# Nanobody variants against a bacterial HAD family hydrolase

## The starting interface

The starting design was a nanobody (VHH) that sat against a largely helical face of a bacterial HAD family hydrolase. All structures and effects on binding described here came from computation rather than experiment.

Target sequence: MIRALIFDFDGLILETEEPIYRSWKEVYEARGVALPFELWVKTVGSSNQAFHPQRYLEQRLGAPLPQDVLDRRIARRVELVLAEPLMPGVADLAEAARAQGMKVGVASSSSRDWVRGHLERLGIVDLIDCLRTRDDVEHVKPDPDLYLASLDCLGVAAGEAVAIEDSPNGITAAKSAGLRCVVVPNSITAGLDLSQADLRLTSLADVTLPQLLERLGQTK

Starting nanobody, numbered sequentially rather than by an antibody scheme: EVQLVESGGGLVQAGGSLRLSCAASGFTFSESALYWYRQAPGKQRVVVASILPDGDTTYSNSVKGRFTISRDNAKNTVYLQMNSLKPEDTAVYYCARVSATEIYLSIHWGQGTQVTVSS

Predicted structure:
């Protein structure tokens, strides 16, 4: 019997990754250098982690970027994230789970102050029974630590919880902790290998909680 | 510990003015981006104005020309001067602090101050 939902944050509750790309794209274009989105997805979204937007641009320019440019890029990233709304279906699913006595958790590789600040902004912080972030664990995703800490906080067994994720690292973390995992890809992760997930959805807005649980009961 | 305390809200007639203040502590104020947000009844919190450490400001279209954000780094205080107020400006107004490095991001909110604009 499923007794808890545990949501990822970045790229699932809130679009936080496209703003990183756009903030860098603006810096690149101000200096006459292209940064196509397809390049970004192939290089930044891979587990290889070889692409460094700052180093790449500095190599192309033959000079370091000024510190005030770097500071403004970070500020621009934050401005863009703060303009993003709650992803569709998240609140409805969390509310439905709580209405039938299930627990709702959030497990995030981001900092507590970042995640909680956005949950407050998005108006859903009171739906969350347990928040576990990078501040709570030694190793973030793909290690299972965040999901194990969430299970402990919620007081449920791994077989009683479902993780909702967007990325390969998140799926790996959830599966390593023994959870069933639903993946809802975003523009960054849609082309990555998500096959370890138990169920793939296009959007959380496309399913009710009973439908979700029924579909998970049909997977092996 | 980061603290943000808003003040200056209240009831005002349409066309009137209010000045909101946000007293800040627990962080390096001069290096932080500061924001004013508002939340109308039954709606999500939305941005009203921002001010960066270097003094650059941004405003939502609904308040441009009527509202002015400013900061006093010596007093660790951010202000929102609200002129030509309309009933649509009725909301709880929140001060927010953002601190960001490439690795660590944080947002902190105040508890808010009520602004009510009567017609």
């Amino acid at each position: 019997m499923i007794r808890a939902l545990i949501f990822d944050f970045d790229g699932l509750i809130l679009e936080t990754e496209e703003p990183i790309y756009r903030s860098w794209k603006e810096v690149y274009e101000a200096r006459g250098v292209a940064l196509p989105f397809e390049l970004w997805v192939k290089t930044v979204g891979s587990s290889n982690q070889a692409f460094h937007p700052q180093r790449y641009l500095e190599q192309r320019l033959g000079a370091p970027l000024p510190q005030d440019v770097l500071d403004r890029r970070i500020a621009r990233r934050v401005e863009l994230v703060l303009a993003e709304p709650l992803m569709p279906g998240v609140a409805d699913l969390a509310e439905a789970a709580r209405a039938q006595g299930m627990k709702v958790g959030v497990a995030s590789s981001s900092s507590r102050d970042w995640v909680r600040g956005h949950l407050e902004r998005l108006g859903i912080v009171d739906l969350i029974d347990c928040l576990r972030t990078r501040d709570d664990v030694e190793h973030v995703k793909p290690d299972p630590d965040l999901y194990l800490a969430s299970l402990d906080c919620l007081g449920v067994a791994a077989g009683e919880a479902v993780a909702i994720e967007d990325s390969p690292n998140g799926i790996t973390a959830a599966k390593s902790a023994g959870l069933r995992c639903v993946v809802v890809p975003n523009s960054i992760t849609a082309g990555l290998d998500l096959s370890q997930a138990d169920l793939r959805l296009t959007s959380l807005a496309d399913v009710t909680l009973p439908q979700l649980l029924e579909r998970l009961g049909q997977t092996k | 510990e980061v603290q943000l305390v808003e003040s200056g809200g209240g009831l005002v007639q349409a066309g009137g003015s209010l000045r909101l203040s946000c007293a800040a502590s627990g962080f390096t104020f001069s290096e932080s981006a500061l924001y004013w947000y508002r939340q109308a009844p039954g709606k999500q919190r939305v941005v009203v104005a921002s001010i960066l450490p270097d003094g650059d400001t941004t405003y939502s279209n609904s308040v441009k020309g009527r509202f002015t954000i400013s900061r006093d780094n010596a007093k660790n205080t951010v202000y929102l001067q609200m002129n030509s107020l309309k009933p649509e400006d009725t909301a709880v107004y929140y001060c927010a602090r953002v601190s960001a490095t490439e690795i660590y991001l944080s947002i902190h909110w105040g508890q808010g101050t009520q602004v009510t604009v009567s017609s």

CDR3 supplied most of the interface. Its V98 rested on target V78, L105 on target R77 and W114, and I107 on target L82, W114 and H118. Binder E102 formed a salt bridge with target R73, and binder H108 hydrogen-bonded to target D113. In CDR2, D56 paired with target R72. From the framework, Y37 met target L82, R45 met target R121, and W109 lay across target G117, E120 and R121.

## CDR3 and CDR2 against the target helices

Step 1, E102G in CDR3, came out far behind the start in the prediction. The glutamate had paired with target R73, and the variant could not be placed reliably on the target. Both the lost charge and the flexibility of glycine may have contributed.

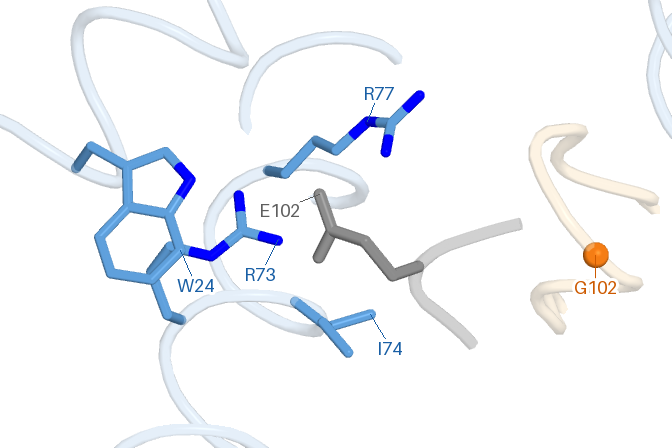
E102G is overlaid on the earlier pose, with the old residue gray, the new one orange, and target W24, R73, I74 and R77 blue. Throughout, dashed lines are the polar contacts of just the one model drawn; some don't hold up in repeat predictions, and the text doesn't count them.

In step 2, I107N was predicted to impair binding severely. No dependable binding mode emerged, probably because a polar amide suited the largely nonpolar patch of target L82, W114 and H118 much less than isoleucine had.

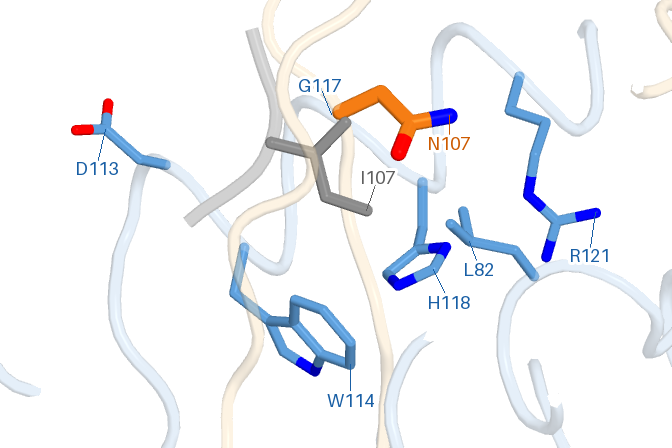
I107N is overlaid on the earlier pose beside target L82, W114 and H118.

L52I, in step 3, was predicted to be tolerated, and the start remained the running best. This CDR2 leucine had only grazed target R72 and A75, and its isomer grazed A75 alone, so little contact was at stake.

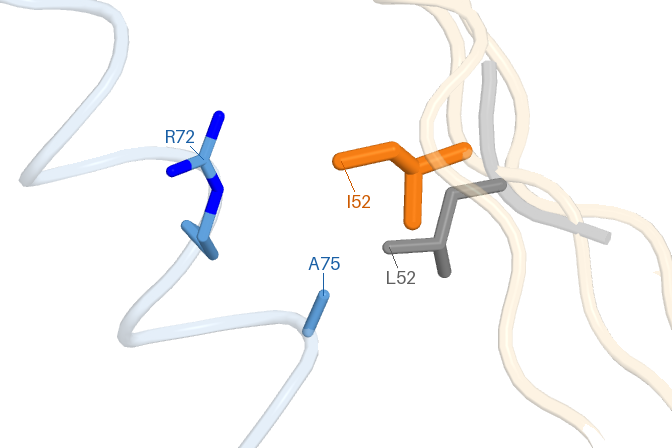
L52I is shown with target R72 and A75.

With T58K/S106A in step 4, predicted affinity rose sharply, and the variant became the running best. In CDR2, T58 had scarcely reached target E79, whereas the longer, positive lysine lay against it and formed a salt bridge, despite the like charge of target R76 nearby. In CDR3, S106 had rested on target D113, and alanine only brushed D113 and W114. Target D113 also gained a hydrogen bond from binder Y104 and a backbone-to-backbone bond with binder I107, while binder Y37 left target L82. The new charge pair and a reseated CDR3 were both plausible causes, but neither edit was tested alone.

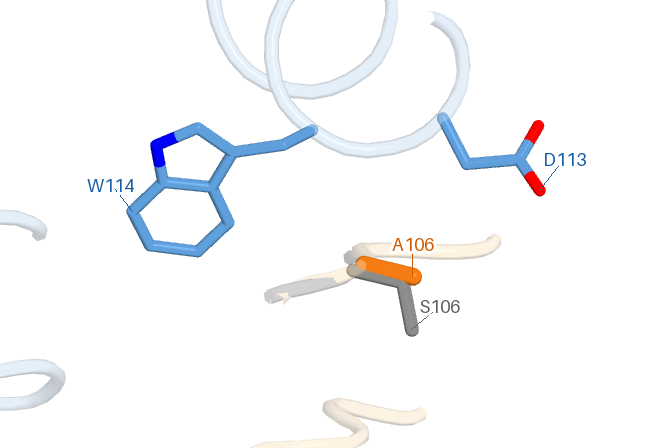
S106A is shown with target D113 and W114.

Step 5, L105K/I107M, was expected to give a much weaker binder than the running best. Both original side chains had lain against target W114, and the variant found no convincing placement. A charge beside that aromatic ring may have been costly, though a contribution from the flexible methionine could not be excluded.

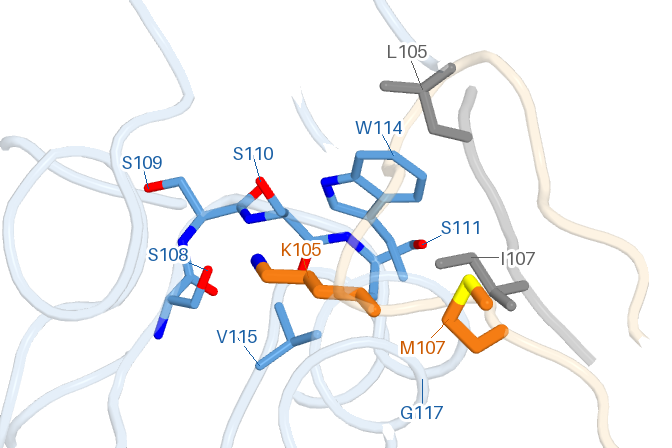
L105K/I107M is overlaid on the earlier pose near target S111, W114 and G117.

In step 6, I103D/L105A was predicted to be highly damaging, and the arrangement of the complex became uncertain. Binder I103 had only skimmed target R134, while L105 had covered target W114 and bonded through its backbone to target S111. Shortening the leucine plausibly removed useful nonpolar contact, but the added aspartate could also have been responsible.

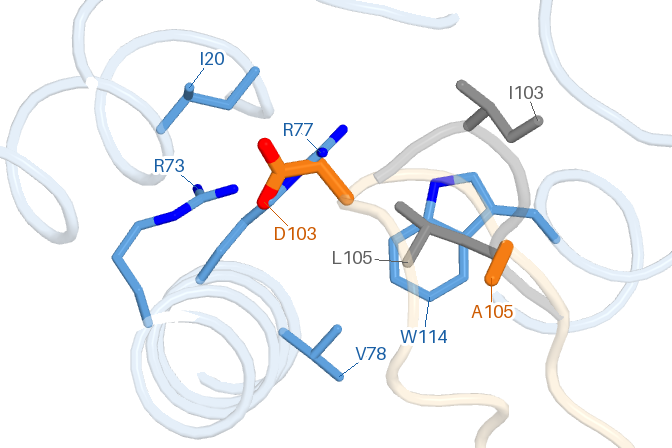
I103D/L105A is overlaid on the earlier pose near target R77, V78 and W114.

## The basic edge at target R72 and R73

Predicted affinity fell with D56W in step 7. The CDR2 aspartate had formed a salt bridge with target R72, and tryptophan leaned on that arginine without offsetting its charge. The framework also shifted: binder Y37 moved from target R121 to L82, Q44 lost contact with target L122, and R45 lost a backbone bond to target R121. The cost may therefore have extended beyond the charge pair.

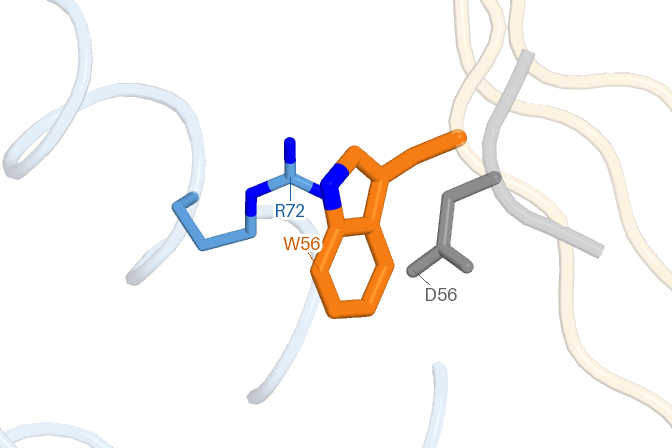
D56W is shown with target R72.

Step 8, E102I, came out behind in the prediction. In the running best, this glutamate had only light contact with target R73 and I74, and isoleucine retained just the touch on I74. Together with step 1, this suggested that an acid near target R73 helped even without a close salt bridge.

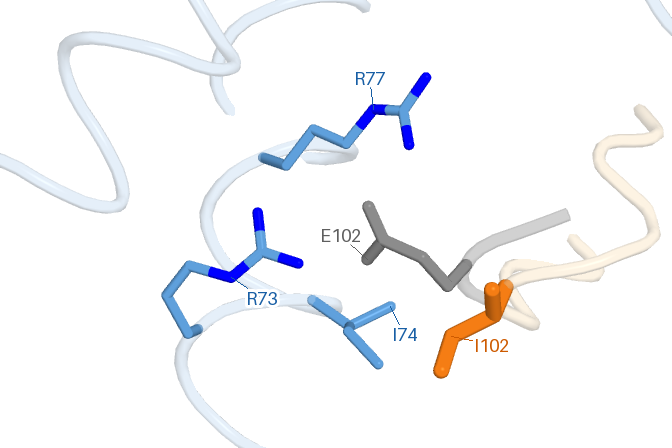
E102I is shown with target R73, I74 and R77.

## CDR3 at target D113, W114 and H118

A106Y, in step 9, was predicted to impair binding greatly. Alanine had sat lightly against target D113 and W114. With tyrosine, the nanobody adopted a different orientation in which this residue merely grazed D113, suggesting that the earlier arrangement had no room for a ring.

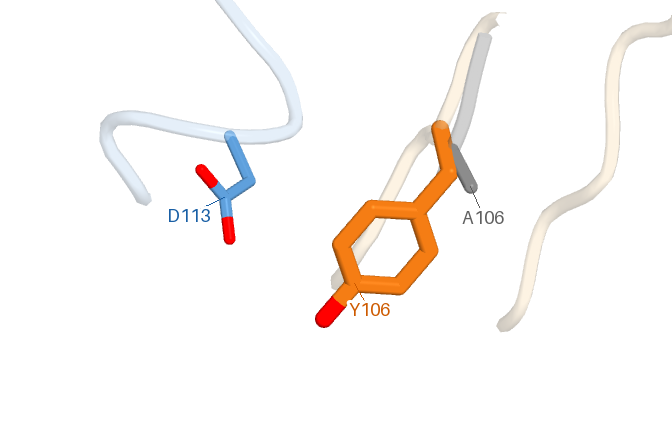
A106Y is shown beside target D113, with the earlier binder overlaid on the new pose.

In step 10, I107W made predicted affinity fall steeply. Isoleucine had fitted against target W114, G117 and H118, with its backbone bonded to target D113. The variant had no well-defined placement, and because tryptophan is also hydrophobic, bulk was the likelier problem.

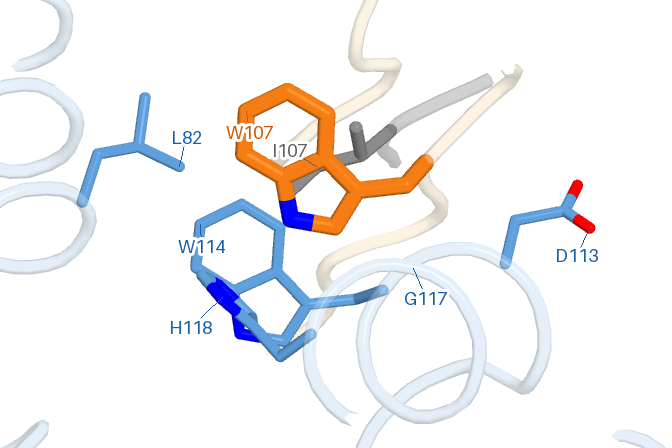
I107W is overlaid on the earlier pose among target W114, G117 and H118.

Step 11, L52T/I107Y, came out far behind in the prediction and gave no trustworthy model of the complex. Binder L52 had only brushed target R72, whereas I107 had been seated against the helix bearing target W114. Crowding by tyrosine was a reasonable explanation, although the edits were not separated.

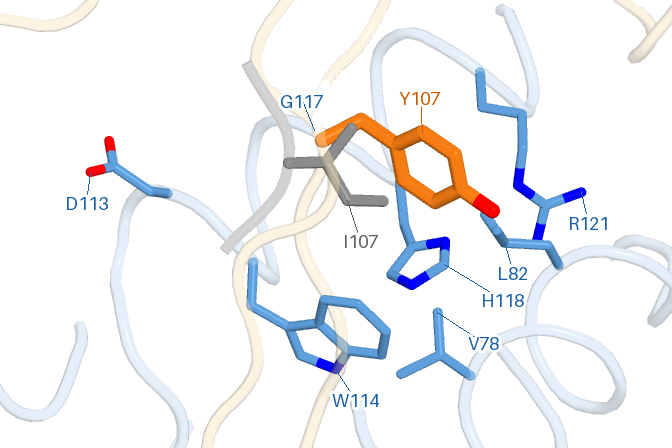
I107Y is overlaid on the earlier pose near target W114, H118 and R121.

E102L/I107Y, in step 12, was expected to be a far weaker binder, again without a settled orientation. It removed the acid near target R73 and introduced a large ring where isoleucine had met target W114, G117 and H118. Either change could have hurt.

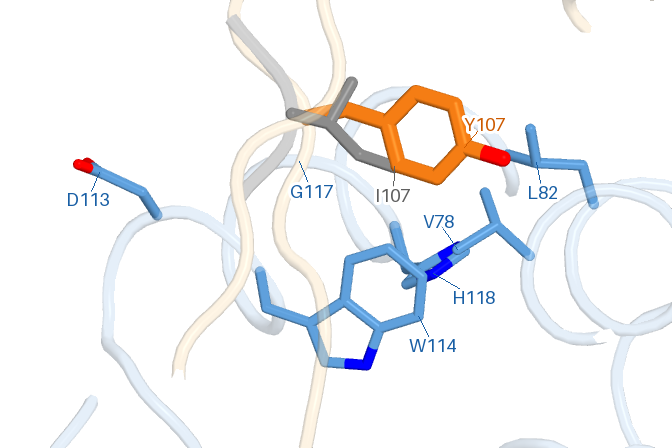
I107Y is overlaid on the earlier pose near target V78, L82, W114 and H118.

In step 13, I107L was predicted to improve binding greatly, and it joined T58K/S106A in the running best. Leucine kept the backbone bond to target D113 and the contacts with target W114, G117 and H118. Elsewhere, binder Q44 lost contact with target L122, and binder R45 with target R121. These contacts did not explain the gain. Moving the branch one carbon away from the backbone may have let the same nonpolar volume fit more comfortably.

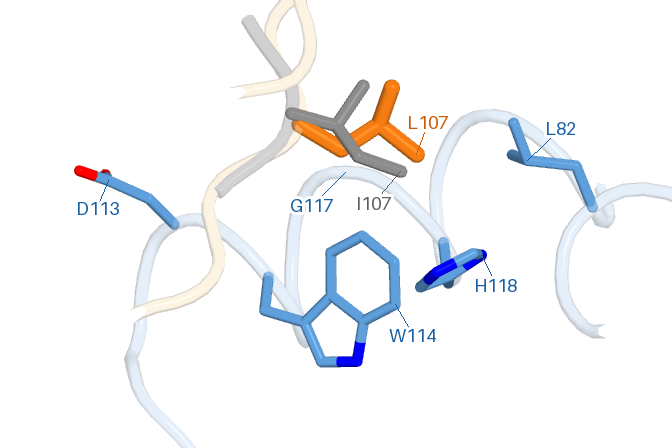
I107L is shown with target L82, D113, W114, G117 and H118.

## The CDR2 rim

Step 14, P53K, left predicted affinity about level and was not carried forward. Proline had made no consistent target contact, and lysine formed a salt bridge with target D71. The attraction may have been offset by the cost of desolvating the charges or loosening the loop.

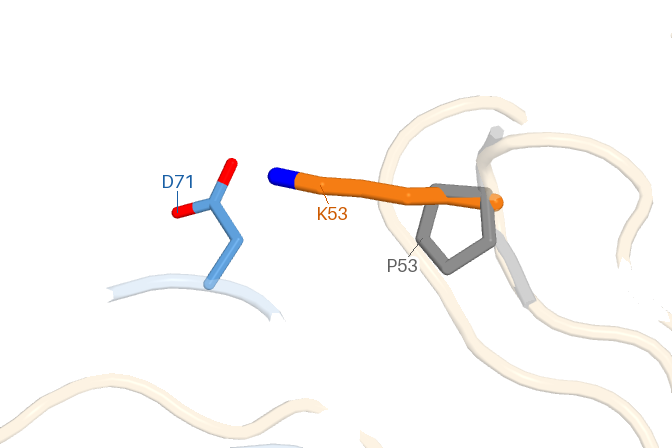
P53K is shown with target D71.

In step 15, L52D was predicted to be tolerated, leaving the running best unchanged. Leucine had by then settled against target R72 and A75, but aspartate had no steady partner, and binder D54 and D56 lost their salt bridges to target R72. New framework contacts may have compensated, as binder Q44 met target L122 and binder R45 engaged target E120 and R121.

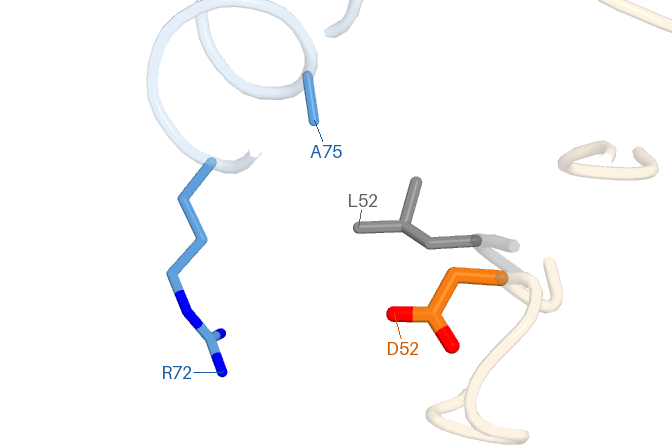
L52D is shown with target R72 and A75.

## CDR1 and the base of CDR3

Y35A, in step 16, was predicted to be severely damaging. This CDR1 tyrosine had rested on target L82, and the variant could not be positioned with confidence. A methyl group was probably too small to cover the leucine as the ring had.

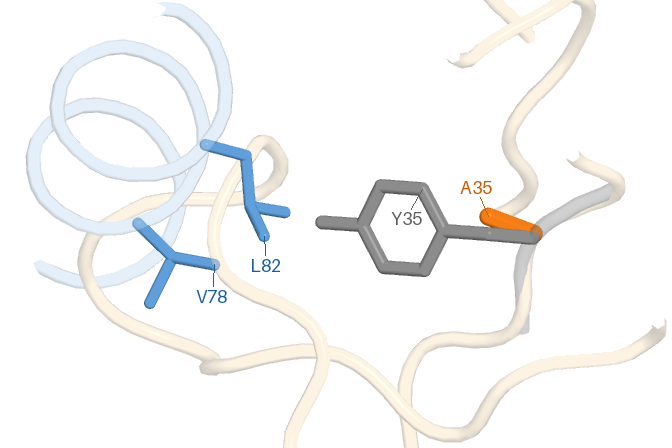
Y35A is overlaid on the earlier pose beside target V78 and L82.

Step 17, S99Y, came out ahead in the prediction and was kept. Neither residue made a lasting target contact, so the contacts offered no explanation. An indirect effect on the shape of CDR3 was possible.

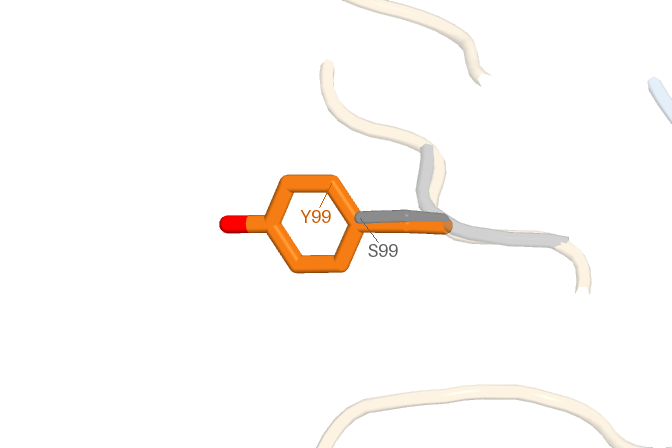
S99Y is shown with no target residue close enough to be drawn.

## The interface as a whole

The best design overall carried T58K/S99Y/S106A/I107L. It had a confidently modelled interface and was expected to be a much stronger binder than the start.

Final sequence: EVQLVESGGGLVQAGGSLRLSCAASGFTFSESALYWYRQAPGKQRVVVASILPDGDTKYSNSVKGRFTISRDNAKNTVYLQMNSLKPEDTAVYYCARVYATEIYLALHWGQGTQVTVSS

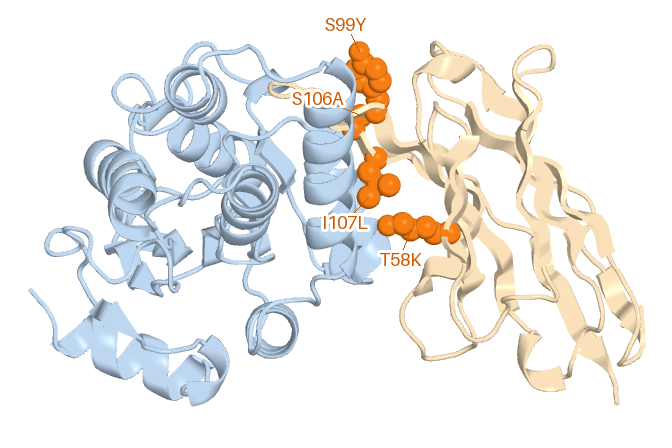
The final complex is shown with the target pale blue, the binder pale orange, and side chains that differ from the start as orange spheres.

The predictions favored a closely fitted nonpolar center. Binder position 107 needed a medium aliphatic side chain against target W114, G117 and H118, with leucine the best of those tried. Binder Y35 on target L82 also mattered, and L105 on target W114 probably did, although it was never changed alone. Binder Y104 and H108 hydrogen-bonded to target D113, and W109 covered target G117, E120 and R121, but these three were not varied.

Around that center, the predictions favored complementary charges: binder acids at 56 and 102 facing target R72 and R73, and lysine at 58 facing target E79, tested only together with alanine at 106. Tyrosine was preferred to serine at 99, while positions 52 and 53 tolerated the single edits tried. The predicted changes to avoid were a polar or bulky aromatic residue at 107, a large ring at 106, truncation of Y35, and removal of the acids at 56 and 102.